Tuning a minibinder against a recombinase catalytic domain

The surface this binder covers is a hydrophobic patch on two helices, bordered by charged side chains and a loop rich in histidine and tyrosine. It belongs to a resolvase/invertase-type recombinase catalytic domain-containing protein from Chloroflexota. All structures and binding changes here are computed predictions, not laboratory observations.

Target sequence: MLSNLMISEDSHRIDYLNHNLMGSGRAFGVYVRGKKAINQPYSAEVKHRLYASLDYVNRYLNEKELAAIYIDIANHHYNYCAAFFKLVKDIKKGLFNKVLFADLDEIMNEEELATVLYQLADDNENLEIIDLNGNIFQAPKMPINHLLGV

Starting binder, 86 residues: HRRKTAEELKKIHPENKKEFAEAFEKRKKEIEEEGSEDAEELLEKLAEMKRNFAGTVGEAEEALEEGDLDLADLAVRLQKKWIRAL

Predicted starting complex, target first:
Amino acid sequence: MLSNLMISEDSHRIDYLNHNLMGSGRAFGVYVRGKKAINQPYSAEVKHRLYASLDYVNRYLNEKELAAIYIDIANHHYNYCAAFFKLVKDIKKGLFNKVLFADLDEIMNEEELATVLYQLADDNENLEIIDLNGNIFQAPKMPINHLLGV
Amino acid sequence: HRRKTAEELKKIHPENKKEFAEAFEKRKKEIEEEGSEDAEELLEKLAEMKRNFAGTVGEAEEALEEGDLDLADLAVRLQKKWIRAL
Repeated sequence: MLSNLMISEDSHRIDYLNHNLMGSGRAFGVYVRGKKAINQPYSAEVKHRLYASLDYVNRYLNEKELAAIYIDIANHHYNYCAAFFKLVKDIKKGLFNKVLFADLDEIMNEEELATVLYQLADDNENLEIIDLNGNIFQAPKMPINHLLGV
Repeated sequence: HRRKTAEELKKIHPENKKEFAEAFEKRKKEIEEEGSEDAEELLEKLAEMKRNFAGTVGEAEEALEEGDLDLADLAVRLQKKWIRAL
């Protein structure tokens, strides 16, 4: 199964693993983003991060509750994050409220993406965002726009 | 930052499309006129940037049609980031 995830010239891939879990309150997703060298057919970084994420799921979460895997592949410095867009849409639809990020720090360092995660957390008090170190992103007690001083 | 209105985003999005098209053509001409040994590779990278920009155009238009202003704003901000990178 995992070997089939790596061979793509596409910029993203989304695997829906269990539609019966959607909206159950226990379903979670995994998000992975990685770079691909221009002259290579696949991304070793994506593969490594995906394996690390699935290992975390097997050790610390319940694999039977994993509903979807979202993968973005950056071919160049200017990447389109199609799977991230879909992840946000699915959270807003209430398909699940829990997401494991293979590298949450990388996402939070991109202001445009971080802003959306803060907006999601502000709008959904049940949202859980976890990284591979077990850190849990939590909404601040005050609204994000108030804390940012805008 | 302040959340943008649908009216603001509907104005910004067409402006981004125009600005990208102009910057893209300018950069393409610069690469072609320089004519370095790297020109073909640079043009390929530029074409990939255009494809990724087109992806954000699709996301912006879908989000605006569905009334998802946060996703529309994300798409528009990625557009601006890429325009600056040209």

The binder meets the target mainly through its second and third helices. Each variant is built on the best design so far, called the reference, and compared with it. Residues belong to the binder unless marked as the target's.

Variant 1 combines E44→A and K45→E in helix 2 with W82→M in helix 3. E44 has no lasting target contact, K45 rests on target H76, and W82 lies against target Y78 and N79. Do these mutations weaken the interaction?

Prediction: No, it tightens greatly, and this becomes the reference. A44 grazes target I38, E45 packs against it, M82 keeps target N79, and T56 gains target Y80. Less bulk or the altered charge may suit the loop, but no single mutation can take the credit.

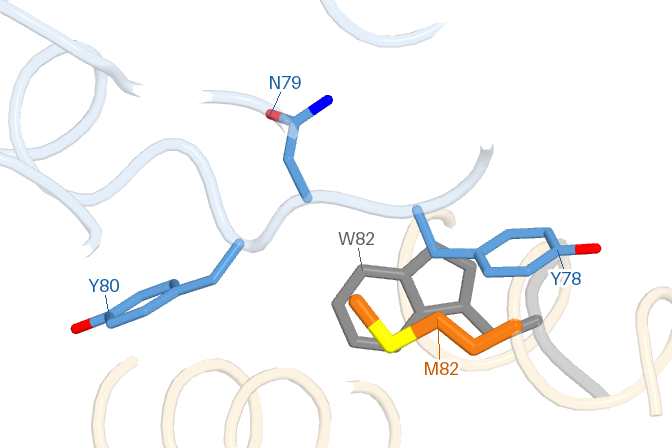
W82→M beside target Y78, N79 and Y80, with the old side chain gray, the new one orange and target residues blue. Dashes in these pictures mark polar contacts in a single prediction; only those that persist from model to model count as bonds in the text.

Variant 2 makes N52→I, G55→I and L71→Y. In helix 2, N52 leans on target Y80 and G55 brushes it; in helix 3, L71 sits against target F85, V88 and K89. Is affinity enhanced over the reference?

Prediction: No, greatly diminished. The binder cannot be placed with confidence, so its new contacts are unknown. Crowding by the added bulk is one possible cause.

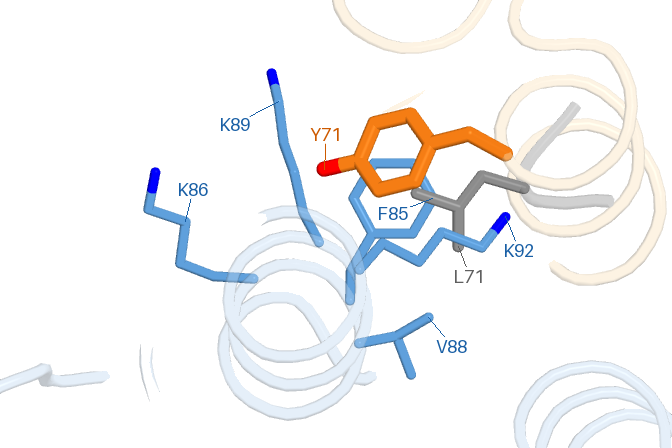
L71→Y with target F85, V88 and K89.

Variant 3 carries K28→R in helix 1, L42→K in helix 2, and M82→I. Of the old residues, only M82 steadily touches the target, at N79. True or false: these mutations strengthen binding?

Prediction: False; binding is essentially unchanged, and the reference stays. R28 and K42 remain off the interface, while I82 meets target Y78 instead. Position 82 seems to tolerate another medium-sized hydrophobic side chain.

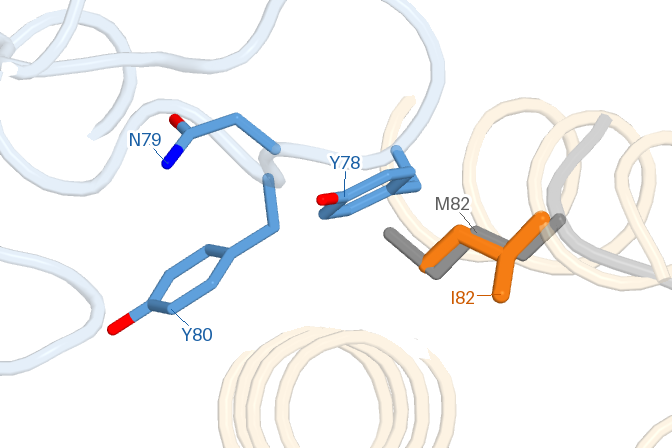
M82→I beside target Y78, N79 and Y80.

Variant 4 is L78→I alone, in helix 3, where leucine contacts target F85 and E112. Does this weaken the interaction?

Prediction: Yes, it does. I78 touches target Y80 and F85 but loses target E112. Isoleucine is the same size as leucine but branches nearer the backbone, so shape probably matters here.

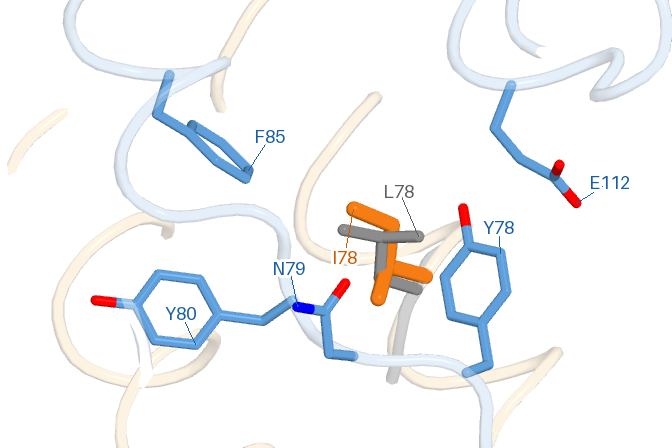
L78→I among target Y80, F85 and E112.

Variant 5 brings E59→Q, E62→D and L74→W. Both helix 2 glutamates form salt bridges with target K89, and E59 also touches target F85 and hydrogen-bonds to target Y80. L74, in helix 3, nestles among target F84, F85, E112, L113 and V116. Does affinity rise?

Prediction: No, it falls sharply. Q59 keeps only target F85, and D62 hardly reaches target K89, although E66 picks up that lysine. W74 occupies much the same pocket, but A75 loses target F85 and R77 its bridge to target E111. Lost polar pairings and an oversized ring may both contribute.

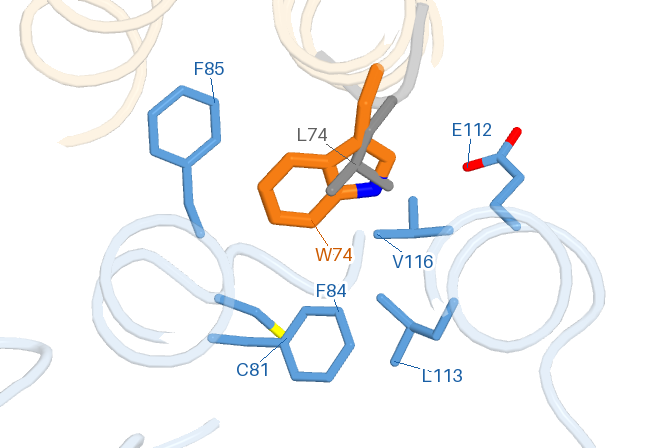
L74→W among target F84, F85, L113 and V116.

Variant 6 makes E45→F, T56→E and D70→W. E45 touches target I38, T56 in helix 2 touches target Y80, and D70 in helix 3 hydrogen-bonds to target Q119 near the like-charged target D123. True or false: the combination strengthens binding?

Prediction: False; binding gets much weaker. F45 spreads over target I38, H77 and Y78, and W70 over target T115 and Q119. However, E56 only skims target Y80, C81 and F85, E59 loses its hydrogen bond to target Y80, and R3 its bridge to target D123. A new charge beside the hydrophobic patch may be part of the cost.

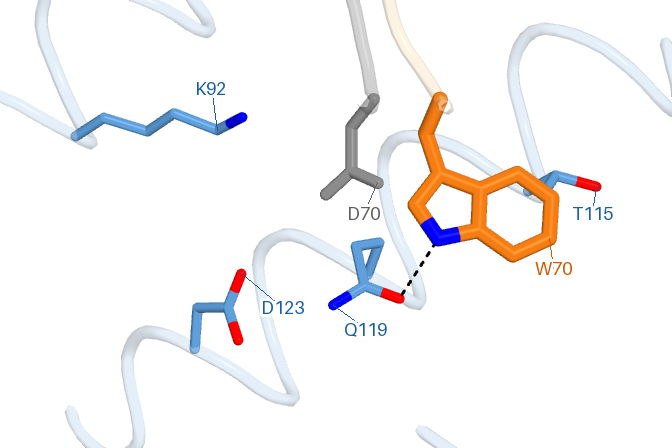
D70→W with target K92, T115, Q119 and D123.

Variant 7 is A21→P, at a helix 1 position without steady target contact. Does it weaken the interaction?

Prediction: No, the interaction tightens, and P21 joins the reference. The proline stays off the target too, yet E48 in helix 2 now packs against target H76 and hydrogen-bonds to its backbone and side chain. Proline restricts the backbone and might subtly reposition the helices, but its own contacts offer no explanation.

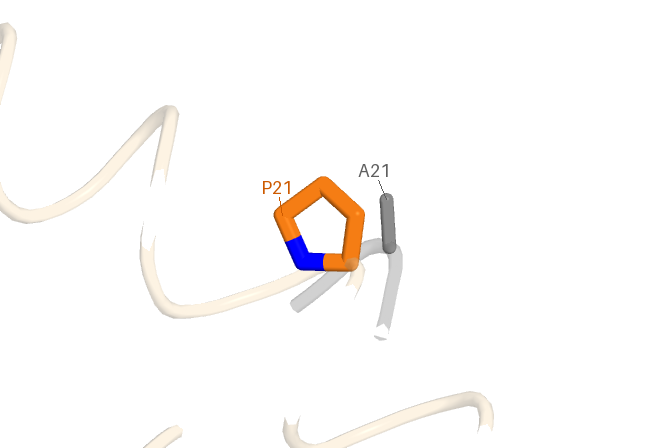
A21→P, with no target residue near enough to draw.

Variant 8 combines D70→E, L71→F and L78→Q. D70 now pairs with target K92, L71 touches target F85, V88 and K89, and L78 touches target Y80, F85 and E112. Does this variant show enhanced affinity?

Prediction: No, much diminished. No reliable bound arrangement emerges. Enlarging one leucine and making the other polar plausibly spoils the packing around target F85.

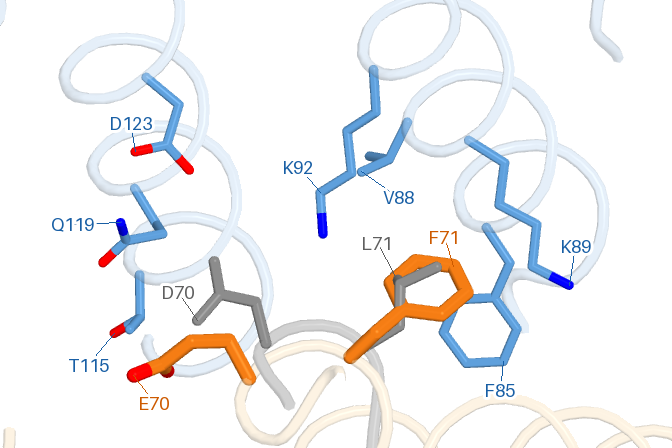
L71→F and D70→E with target F85, V88, K89, K92 and Q119.

Variant 9 reverses a charge in helix 3 with R77→E. The arginine forms a salt bridge with target E111, lies on target E112 and hydrogen-bonds to target T115. True or false: the reversal strengthens binding?

Prediction: False; binding weakens. E77 keeps only the contact with target E112, and E48 loses its hydrogen bonds to target N75 and H76. This acidic stretch of the target probably repels another acid.

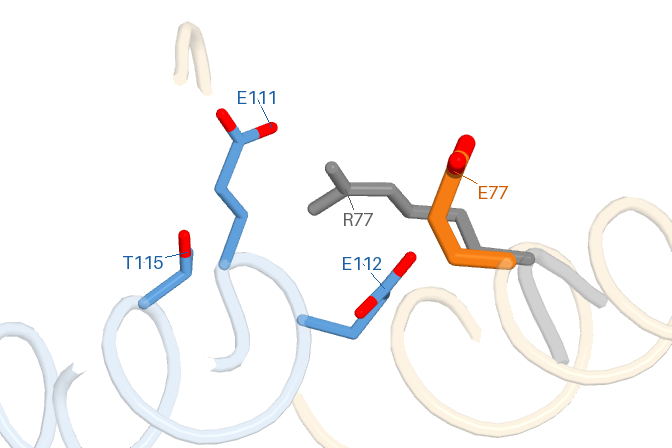
R77→E beside target E111, E112 and T115.

Variant 10 carries E48→R, E59→Y and L74→I. E48 hydrogen-bonds to target N75 and H76, E59 engages target Y80, F85 and K89, and L74 fills the pocket beside target F84. Do these mutations weaken the interaction?

Prediction: Yes, severely. The binder's position becomes too uncertain to read contacts from. Several well-connected side chains change together, so the loss cannot be pinned on any one.

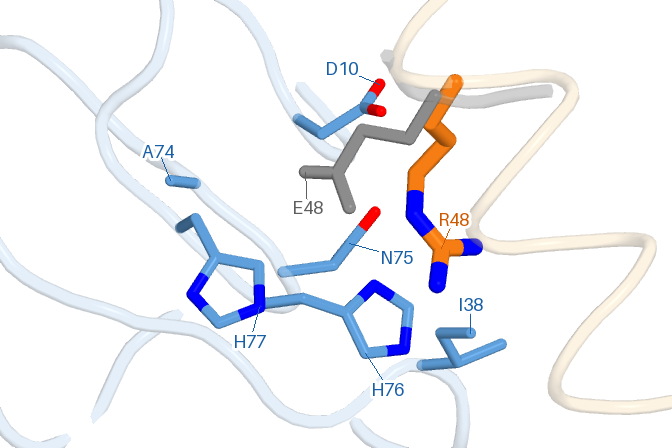
E48→R near target D10, N75 and H76, with the variant overlaid on the earlier design's pose.

Variant 11 makes D70→Y, L71→F and R77→E. D70 and R77 pair with target K92 and E111 respectively, while L71 contacts target F85, V88 and K89. Is affinity enhanced?

Prediction: No, it drops steeply. The binder docks differently, with Y70 on target D55, F71 on target Y51, and E77 near the like-charged target E63. Removing both salt bridges while enlarging L71 may leave helix 3 mismatched to its original site.

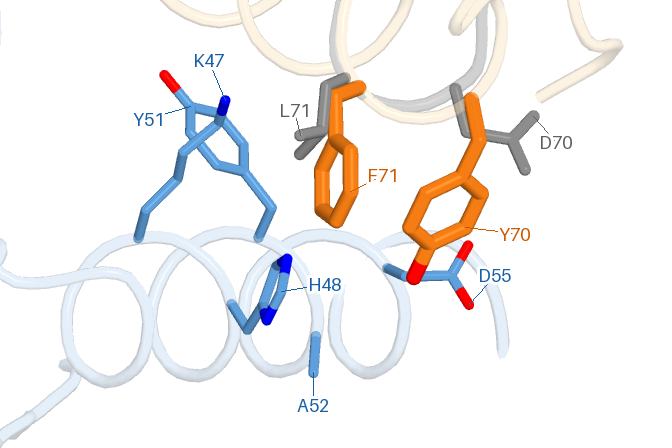
D70→Y and L71→F near target Y51 and D55, with the old binder overlaid on the new pose.

Variant 12 introduces E48→Y, N52→Q and L74→F. E48 holds target N75 and H76, N52 rests on target N79 and Y80, and L74 sits in its hydrophobic pocket. True or false: these larger side chains strengthen binding?

Prediction: False; binding gets weaker. Q52 and F74 keep the same partners, while Y48 touches target N75 and bonds to the backbone of target I73, leaving target H76. D70 loses its bridge to target K92, and R77 its bond to target T115. Those losses may outweigh gains such as a bridge from K81 to target E110.

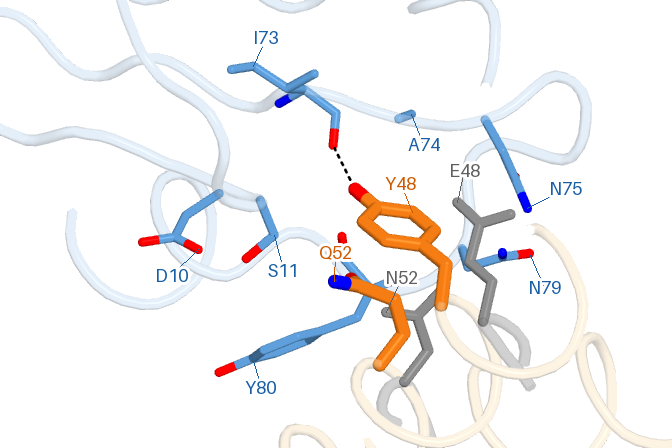
E48→Y and N52→Q with target I73, N75, N79 and Y80.

Variant 13 is M82→H, replacing the methionine that lies against target N79. Does it weaken the interaction?

Prediction: Yes, the interaction loosens. H82 still touches target N79, but E45 leaves target H76 and E48 loses its bonds to the backbone of target N75 and H76. A rigid, polar ring may suit this spot less than methionine or isoleucine does.

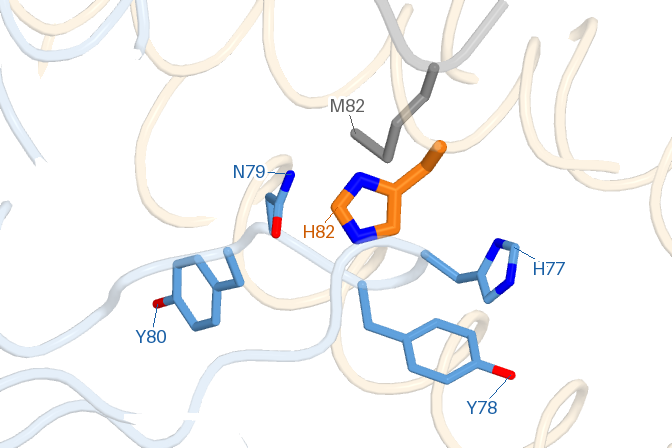
M82→H beside target H77, Y78, N79 and Y80.

Variant 14 alters helix 2 with A44→I, E45→N and N52→M. A44 grazes target I38 and H76, E45 rests on that histidine, and N52 contacts target N79 and Y80. Does affinity improve on the reference?

Prediction: No, it is greatly diminished. The binder shifts: I44 has no lasting contact, N45 makes a backbone hydrogen bond with target Y78, and M52 keeps only target Y80. E48 loses its hydrogen bonds to the loop, which may account for some of the drop.

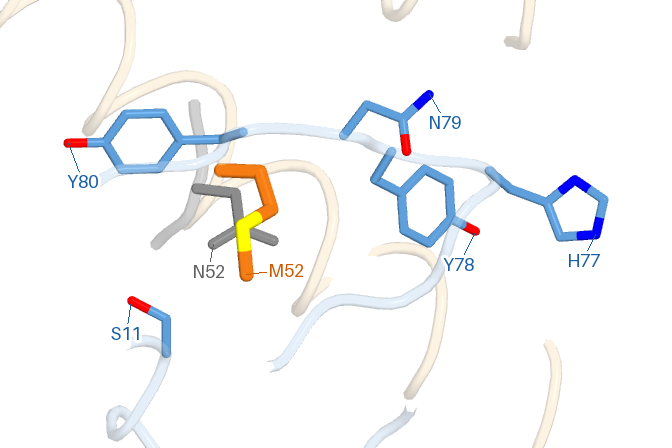
N52→M near target Y78, N79 and Y80.

Variant 15 combines E45→D, D70→H and A75→S. E45 touches target H76, D70 pairs with target K92, and A75 in helix 3 sits against target F85. True or false: this set strengthens binding?

Prediction: False; binding is far weaker. D45 hydrogen-bonds to target H76, which E48 gives up. H70 bonds to target Q119 but lacks the salt bridge, and S75 only brushes target F85. The lost charge pair and a hydroxyl beside the hydrophobic patch are both plausible costs.

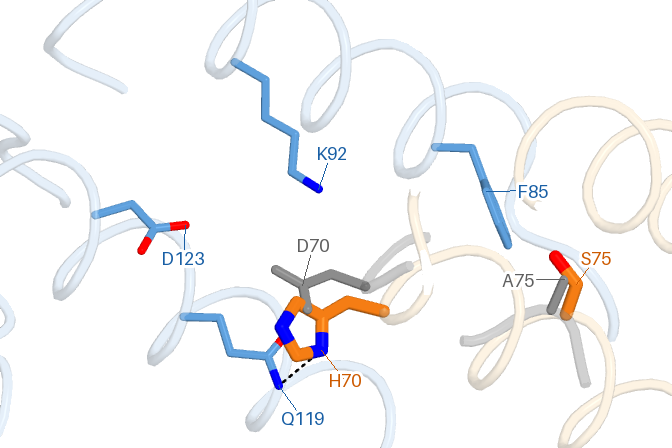
D70→H and A75→S with target F85, K92, Q119 and D123.

Variant 16 is R77→M, swapping the arginine that engages target E111, E112 and T115 for a neutral chain. Does this weaken the interaction?

Prediction: Yes, it weakens. M77 lies on target E112 without the salt bridge or hydrogen bond, and E48 loses its bonds to target H76. Since glutamate also falls short here, arginine probably contributes through its positive, hydrogen-bonding tip.

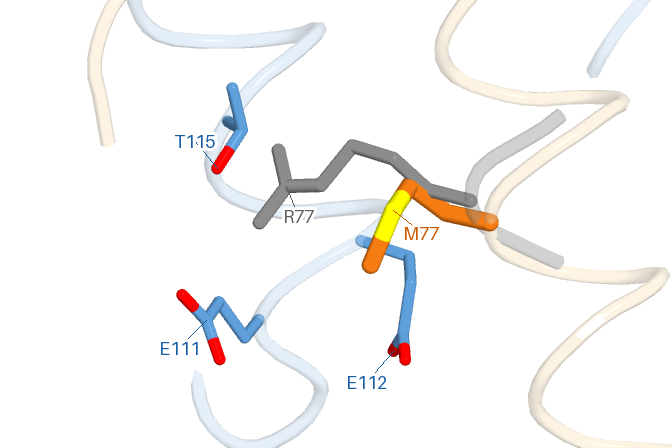
R77→M beside target E111, E112 and T115.

The best design overall is variant 7, which carries E44→A, K45→E, W82→M and A21→P. It is predicted to bind far better than the start, with a confidently modelled interface.

Final sequence: HRRKTAEELKKIHPENKKEFPEAFEKRKKEIEEEGSEDAEELLAELAEMKRNFAGTVGEAEEALEEGDLDLADLAVRLQKKMIRAL

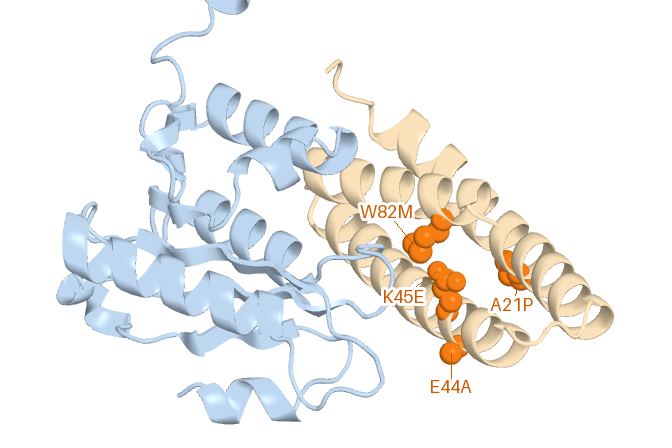
The final complex, with the target pale blue, the binder pale orange and side chains that differ from the start as orange spheres.

The predictions favor a closely fitted nonpolar core, with L71, L74, A75 and L78 gathered around target F85. Even isoleucine at position 78 is a step back. Variants with aromatic rings at 71 or 74, or polar groups at 75 or 78, all fare worse, though always alongside other mutations.

Around that core, they favor complementary charges: E59 and E62 facing target K89, D68 and D70 facing target K92, and R77 and K81 facing target E111 and E112. Only R77 is tested alone. Along the target's loop, the preferred arrangement has E48 hydrogen-bonded to target N75 and H76, N52 and T56 against target Y80, and a medium-sized hydrophobic residue at 82. The modelled results argue against crowding the core, removing the surrounding salt bridges or disturbing the bonds of E48, which can change even when the mutation lies on another helix.